# A nanobody against CHCHD7, change by change

Our target is coiled-coil-helix-coiled-coil-helix domain-containing protein 7 (CHCHD7) from Theria, and the binder is a nanobody. Residues are numbered sequentially along each chain shown.

Target sequence: MRCETHAANLIRLYVMFPSKKTTRMPMVTRRLRDPDINPCLSESDASTRCMDENNYDRESCSTYFLKYKNCRKFWNSIMIQRRQNGVKPSMPTAAERDEILGAMGKMPY

Starting nanobody: QVQLVESGGGLVQAGGSLRLSCAASGFTHSNAIVAWYRQAPGKEREWVAAILLSIGITKYADSVKGRFTISRDNAKNTVYLQMNSLKPEDTAVYYCYVFSKSGYWGQGTQVTVSA

Predicted structure:
Amino acid sequence: MRCETHAANLIRLYVMFPSKKTTRMPMVTRRLRDPDINPCLSESDASTRCMDENNYDRESCSTYFLKYKNCRKFWNSIMIQRRQNGVKPSMPTAAERDEILGAMGKMPY
Amino acid sequence: QVQLVESGGGLVQAGGSLRLSCAASGFTHSNAIVAWYRQAPGKEREWVAAILLSIGITKYADSVKGRFTISRDNAKNTVYLQMNSLKPEDTAVYYCYVFSKSGYWGQGTQVTVSA
């Protein structure tokens, strides 16, 4: 899952050529920012902000990268199981994820 | 429609054990989350334990970790909360919460632990 416009994560070139083939680029950008499709937007944004604030020193931001990785691992595992069981959508929506995290009681990532 | 039937509450002496059951129907068991909450008189409802049935992850509140175990019986579509080494502080109404596509609460079952 996962995929970026003129922001720091920079799918900046994807809107330059408005042909029928470029509709894929705007849709990819919309999917990256759609909270119902991308479960780890907050973690991704936190990693980006850490890098921006720390002169792009990756070691200073390692905990944010780890949290993002664990977020993806957790939700991808659930998506795979839901897909196997025919549940739609296979990736839980933002509202479903809020319910799951609330009921877990402790952050699982 | 999802229906929840809670059972297994009762009166027990401190140090004793009880097993609560949450039997559910009308949902896909393999993709639900089941959580136990409790509410003591005059207190807010507090989270106790959860199991995410799709991948088998369990979590426990610190106050019950090591004493309580959440488990499931797929054949009976039932989730259990085994409560060991019970303390008077565990006295509460225990509620089952199930989320699949919608969230549902059970009616609650009373647990009373005497000193």

Every structure you'll hear about, and every gain, loss or draw in binding, was computed rather than measured in a laboratory.

## I to V at position 55 and I to P at position 57

The first design made two changes in CDR2. In the parent, the binder's I55 rested against the target's S77, while its I57 sat against F74 and M104.

The predicted effect was strongly negative, so the parent stayed as it was. The model could not place this variant with confidence, which leaves us no new contacts to read. Proline restricts the backbone, and that may have disturbed the loop, but with two changes made together neither can be blamed alone.

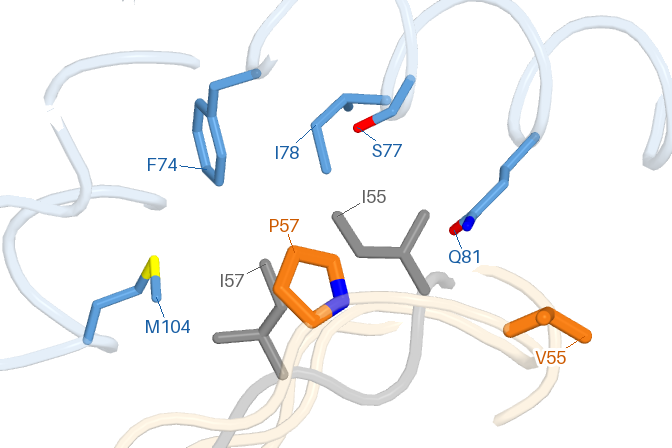
Close-up of I55V and I57P near F74, S77, I78, Q81 and M104, with the old side chains gray, the new ones orange and the target's residues blue. The close-ups each come from a single predicted structure, whose polar contacts are dashed; the text goes by what most predictions agree on, which may be fewer bonds.

## A to G at position 50

Here a single CDR2 residue changed. A50 of the binder lay against M104 of the target, a small nonpolar side chain meeting a larger one.

This design was predicted to bind more weakly, and the parent was kept. G50 made only slight contact with A103 and M104. The likely reason is the loss of alanine's methyl group, which had given M104 something nonpolar to rest on.

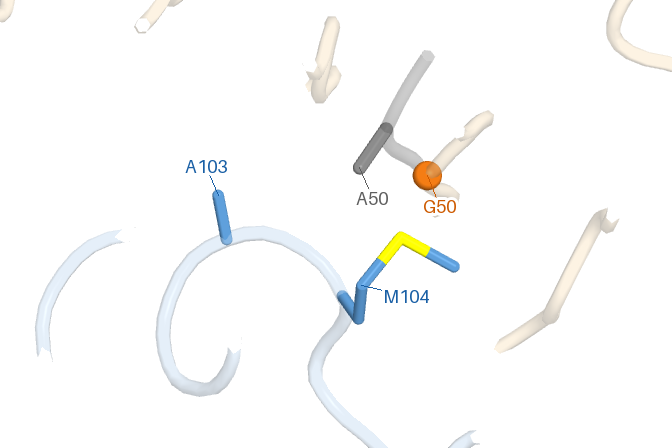
Close-up of A50G beside the target's A103 and M104.

## S to R at position 100

Next came CDR3, where the binder's S100 only grazed the target's E96. The change put a long, positively charged side chain in place of a short polar one. You might guess that an arginine near a glutamate would help.

In the prediction it did not: binding was much weaker, and the parent went forward unchanged. R100 showed no salt bridge to E96, only a faint contact with N85. Perhaps the added bulk and charge cost more than so slight a contact could return.

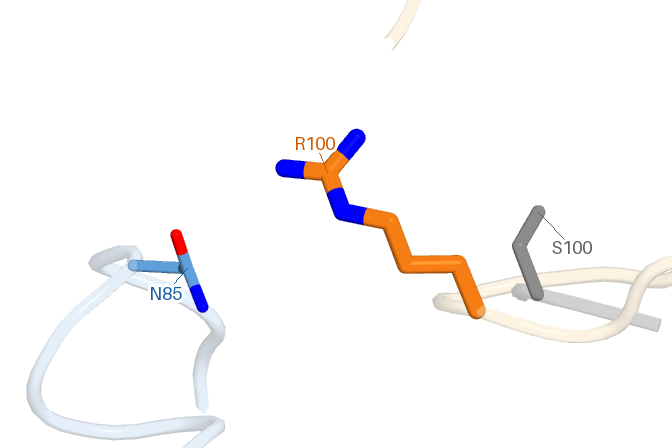
Close-up of S100R, with the target's N85 drawn.

## G to S at position 103

Still in CDR3, G103 had no steady contact with the target. Serine added a small polar side chain there.

The predicted effect was close to nil, and the parent was retained. S103 came just within reach of E99, without a firm interaction. A weak contact of that kind probably had little to offer in either direction.

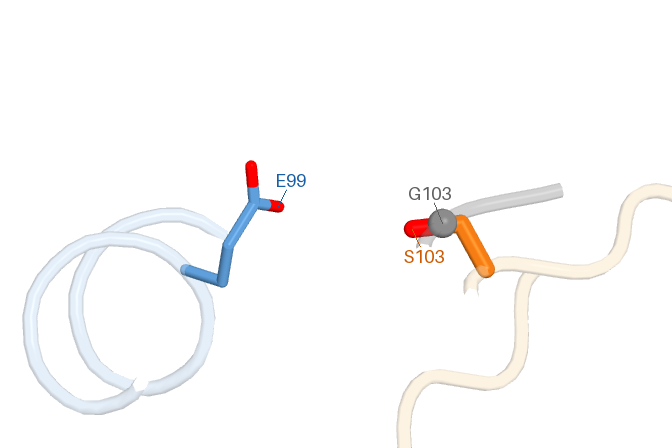
Close-up of G103S near the target's E99.

## Y to G at position 97

Y97, also in CDR3, did two jobs in the parent. It hydrogen-bonded to the target's E99 and lay against A103. Glycine took away the whole side chain.

This design was predicted to bind far more weakly, so Y97 stayed. No trustworthy pose came out of the model. The plain inference is that glycine, with no side chain, could supply neither the hydrogen bond nor the nonpolar surface.

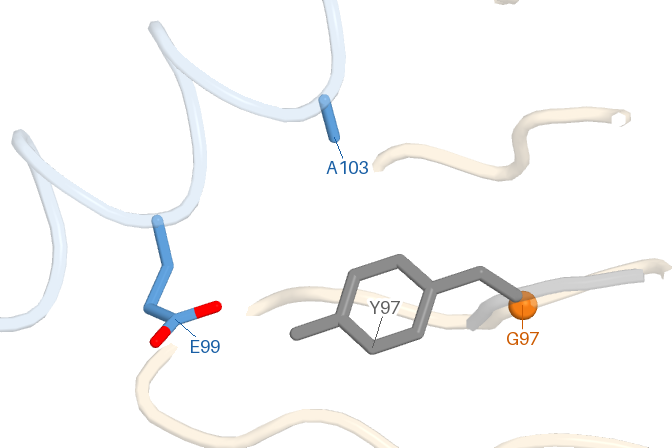
Close-up of Y97G laid onto the earlier design's pose, with the target's E99 and A103.

## I to F at position 57 and F to E at position 99

This pair spanned two loops. In CDR2, I57 touched F74 and M104; in CDR3, F99 lay against E96, E99 and I100. One change enlarged a nonpolar side chain, and the other replaced an aromatic ring with a negative charge.

The predicted effect was negative, and large. The parent remained in place, and the variant's pose was too uncertain to interpret. A glutamate facing E96 and E99 would be expected to meet like charge, a reasonable suspicion, though the pair doesn't separate it from the change at 57.

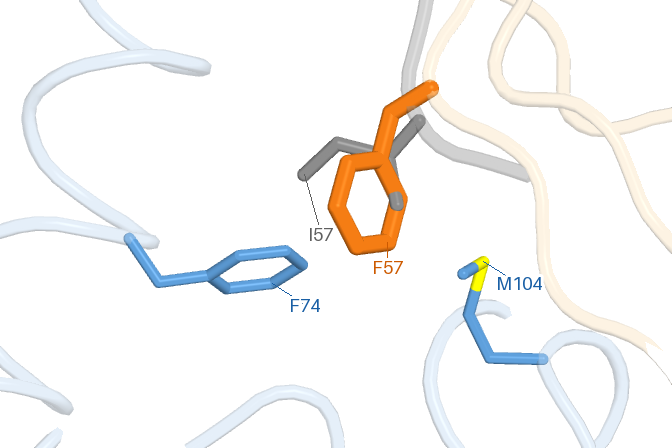
Close-up of I57F laid onto the earlier design's pose, with the target's F74 and M104.

## S to T at position 30 and S to R at position 54

In CDR1, the binder's S30 hydrogen-bonded to the target's N85. In CDR2, S54 rested on Q81. Threonine added a methyl group at the first position, and arginine added length and charge at the second.

Much weaker binding was predicted, and neither change was kept. R54 still lay against Q81, but T30 made only light contact with Q81 and N85, without the earlier hydrogen bond. That loss may have contributed, although the pair cannot tell us how much.

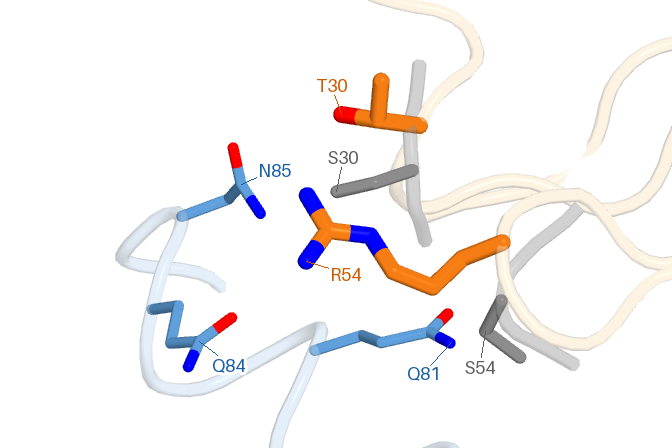
Close-up of S30T and S54R, with the old binder laid onto the new pose and the target's Q81, Q84 and N85 drawn.

## S to T at position 30 and A to S at position 50

The same threonine returned, now with a serine at position 50. The parent's S30 still bonded to N85, and its A50 still sat against M104.

Again the predicted effect was strongly negative, and the parent held. Yet S50 gained something: its side chain hydrogen-bonded to the backbone of A103 and M104, while keeping its contact with M104. Meanwhile, T30 lost the bond to N85, and W47 of the binder's framework lost its bond to the backbone of A103. The new bonds may simply not have repaid the old ones.

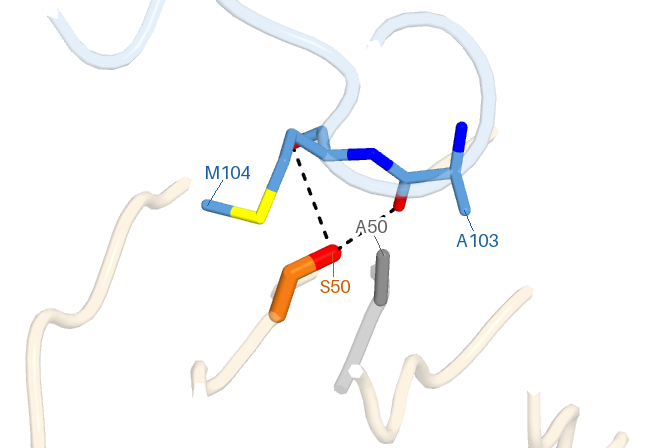
Close-up of A50S beside the target's A103 and M104.

## I to F at position 33

I33, in CDR1, was nestled among I100, A103 and M104 of the target, a thoroughly nonpolar neighborhood. Phenylalanine is nonpolar too, but larger and aromatic.

This design was predicted to bind much more weakly, leaving the parent untouched. The modelled pose was not reliable enough to give new contacts. Since polarity hardly changed, size is the likelier problem: the ring may have been too bulky for the space.

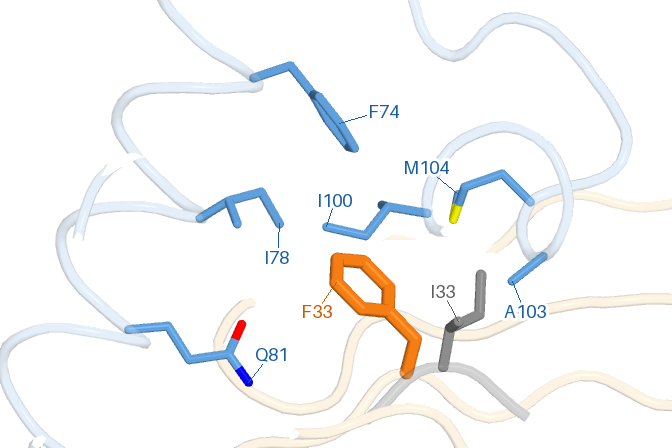
Close-up of I33F, with the target's F74, I78, Q81, I100, A103 and M104.

## F to W at position 99

Back in CDR3, F99 touched E96, E99 and I100. Tryptophan kept the aromatic character and added bulk.

The prediction was a large loss, and F99 remained in the parent. Here too the model settled on no dependable pose. With aromaticity preserved, the extra size of tryptophan is the simplest suspect.

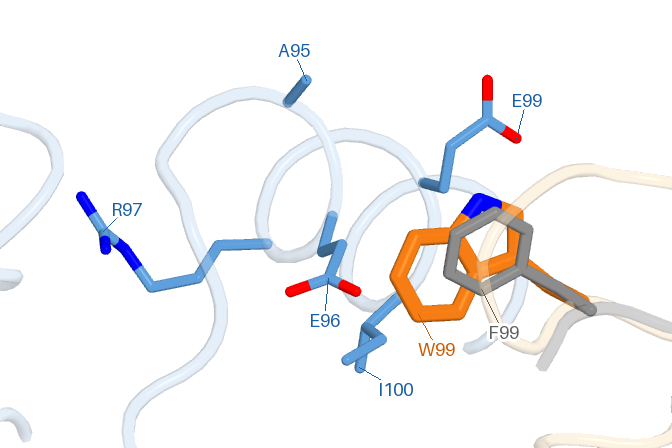
Close-up of F99W laid onto the earlier design's pose, with the target's A95, E96, R97, E99 and I100.

## I to V at position 33

We return to position 33, where isoleucine met I100, A103 and M104. Valine is also branched and nonpolar, but one carbon smaller.

This time the design was predicted to bind more tightly, and V33 was carried forward into a new parent. V33 touched the same three target residues. Elsewhere, the binder's K65 came close to the like-charged K106, which would not be expected to help. A slightly smaller side chain may simply have suited this nonpolar spot better.

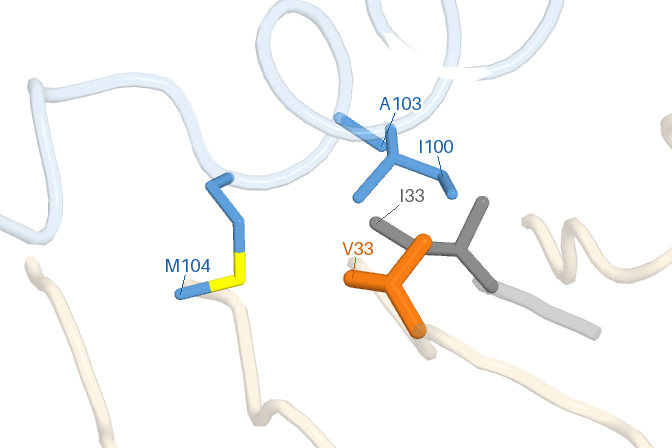
Close-up of I33V against the target's I100, A103 and M104.

## V to T at position 33 and L to I at position 52

Starting from the V33 parent, this design changed two nonpolar contacts. V33 touched I100, A103 and M104; L52, in CDR2, touched F74, I78 and M104.

Binding was predicted to be weaker, so V33 and L52 both stayed. The whole pose shifted. T33 gained a hydrogen bond to the backbone of I100, and the binder's N31 gained bonds to R82 and E96. But L52's contacts with F74 and I78 disappeared, as did A50's with M104 and I55's with S77. The lost nonpolar contact probably outweighed the new polar bonds, though the two changes were not tested apart.

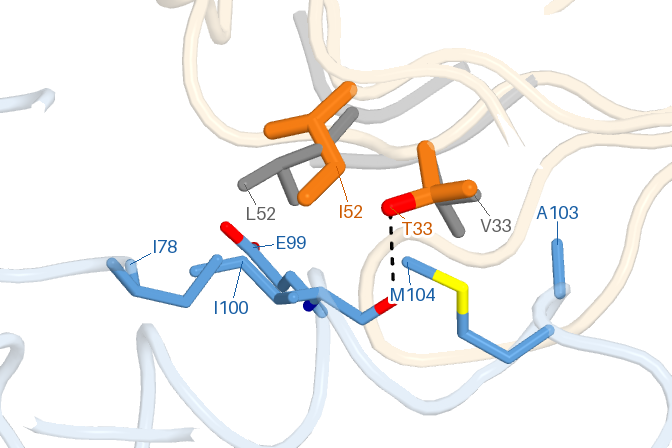
Close-up of V33T and L52I, with the old binder laid onto the new pose and the target's I78, E99, I100, A103 and M104.

## I to M at position 51 and I to Y at position 57

Both changes fell in CDR2. I51 only brushed M104 of the target, and I57 lay against F74. Methionine brought flexibility, and tyrosine brought a ring with a polar hydroxyl.

The predicted effect was strongly negative, and the parent did not change. No confident placement emerged. The larger tyrosine may have fitted poorly beside F74, but the methionine could have contributed as well.

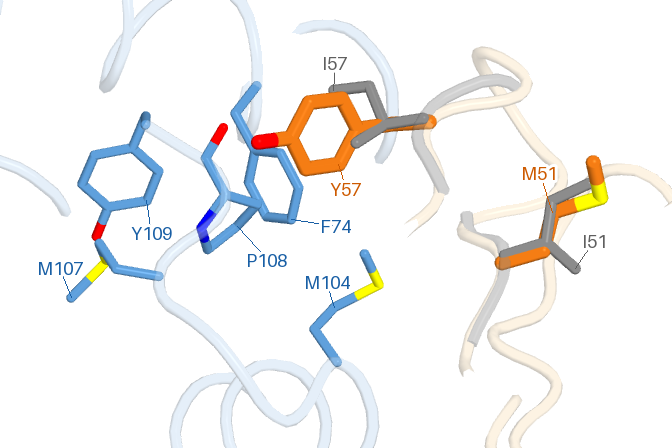
Close-up of I51M and I57Y laid onto the earlier design's pose, with the target's F74, M104, M107, P108 and Y109.

## I to E at position 55

I55 sat against S77, and this design replaced it with a charged residue. Swapping a greasy side chain for an acid at an interface often sounds risky.

Predicted binding was about the same, and the parent was kept. E55 still lay against S77, and the binder's K65 no longer crowded K106. Serine is small and polar, so it may accept either kind of neighbor.

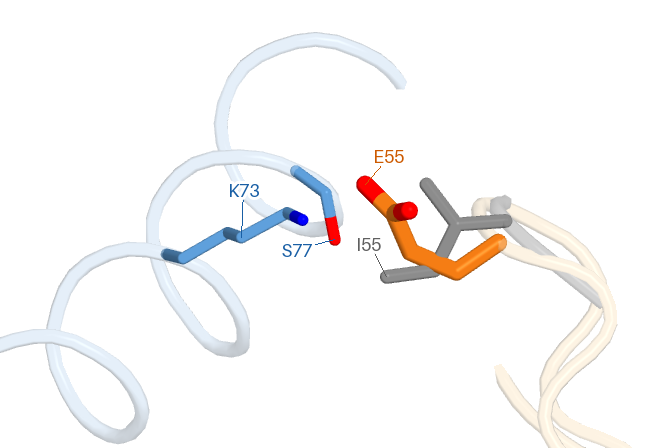
Close-up of I55E beside the target's K73 and S77.

## K to I at position 101

In CDR3, the side chain of K101 hydrogen-bonded to the backbone of the target's K88. Isoleucine removed both the charge and the bonding group.

This design was predicted to bind far more weakly, and K101 stayed. I101 managed only a slight touch on E96. The likely reason is direct: a hydrocarbon side chain cannot replace that hydrogen bond.

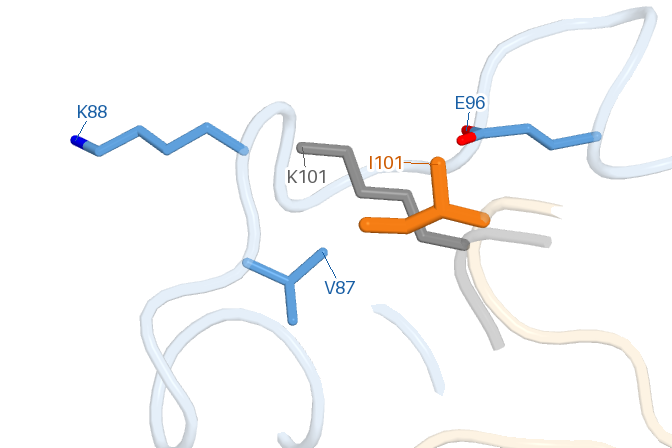
Close-up of K101I, with the target's V87, K88 and E96.

## N to A at position 31

N31, in CDR1, made only faint contact with Q81. Alanine trimmed it to a small nonpolar residue.

The predicted effect was positive, and A31 joined V33 in the new parent. A31 now made a hydrogen bond to Q81 through its own backbone, so the bond did not depend on the lost side chain. The smaller residue may have let the backbone come within bonding range.

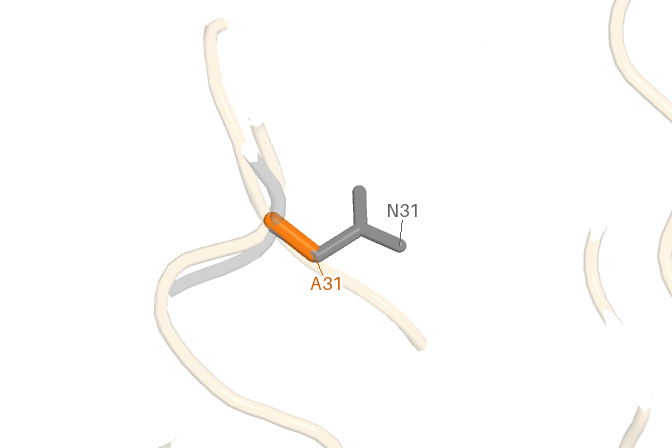
Close-up of N31A, where no target residue is close enough to be drawn.

## S to R at position 30

By this stage S30 only lightly touched N85. Arginine offered much more reach and a positive charge.

The computed change was negligible, and S30 remained in the parent. R30 touched Q81 and N85, but only lightly. With no firm contact gained, a neutral result is easy to accept.

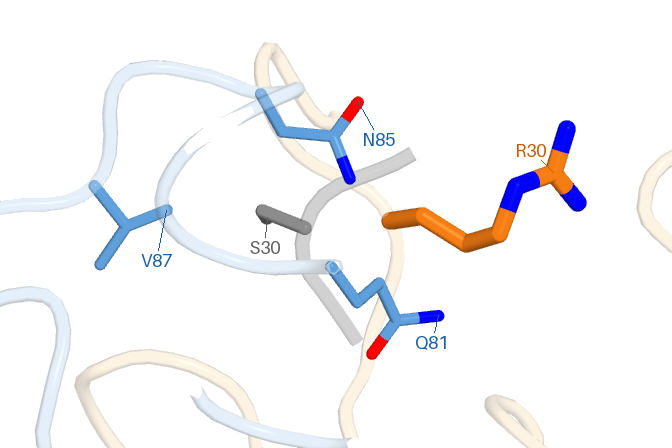
Close-up of S30R, with the target's Q81, N85 and V87.

## A to Y at position 32 and F to L at position 99

This design paired CDR1 with CDR3. A32 touched only I100, while F99 touched E96, E99 and I100. One position gained an aromatic ring as the other gave one up.

Tighter binding was predicted, and both changes were carried forward. Y32 reached I78, Q81, R82 and I100, and hydrogen-bonded to R82. L99 lay against E99, I100 and A103. Some contacts went missing: V33 with I100, S54 with Q81, and I57 with F74. Tyrosine's broad, partly polar side chain probably made up for these, but the credit belongs to the pair.

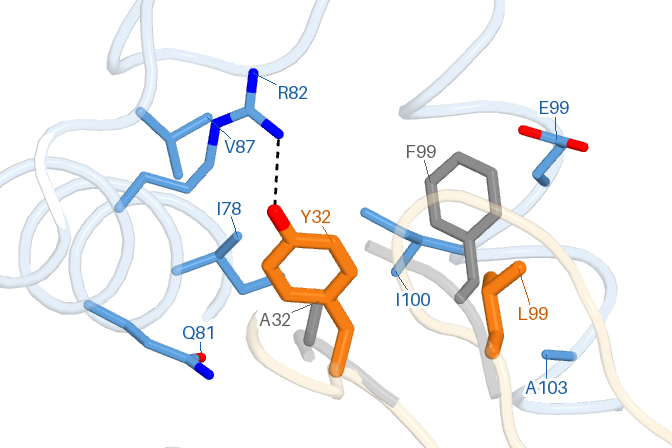
Close-up of A32Y and F99L, with the target's I78, Q81, R82, V87, E99, I100 and A103.

## The best design

That last parent was the best overall, predicted to bind far more tightly than the starting nanobody. It carried N31A, A32Y, I33V and F99L.

Best nanobody: QVQLVESGGGLVQAGGSLRLSCAASGFTHSAYVVAWYRQAPGKEREWVAAILLSIGITKYADSVKGRFTISRDNAKNTVYLQMNSLKPEDTAVYYCYVLSKSGYWGQGTQVTVSA

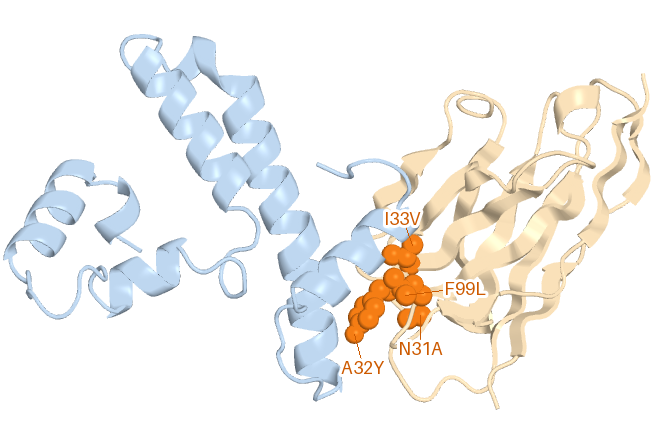
The whole final complex, with the target pale blue, the binder pale orange and the side chains that differ from the start shown as orange spheres.

## What this target wants from a binder

The predictions favor a compact nonpolar center against the target's I100, A103 and M104. At position 33, valine did best, phenylalanine looked too large, and threonine did poorly alongside L52I. Position 50 favored alanine: glycine lost contact, and serine failed in company with S30T. Keep leucine at 52, with that same doubt about the pair.

Around this center, tyrosine at 97 looked important, and tyrosine at 32 offered nonpolar contact plus a hydrogen bond to R82. Position 99 accepted phenylalanine, or leucine when paired with Y32, but not tryptophan; glutamate there also failed, together with I57F. Position 31 favored alanine, whose backbone could bond to Q81.

Position 57 is best left as isoleucine, since proline, phenylalanine and tyrosine all came with large losses, though always beside another change. Lysine at 101 and serine at 100 also deserve caution before any swap. Serine at 30 tolerated arginine, while threonine appeared only in losing pairs. Positions 55 and 103 looked more forgiving, at least toward glutamate and serine respectively.

W47, Y60 and D62 held modelled contacts around A103 to K106, including D62's salt bridge with K106, but none was varied, so their value remains untested. In short, the predictions favor snug nonpolar side chains at the center and well-placed polar groups around it, and they warn against added bulk or charge that finds no firm partner.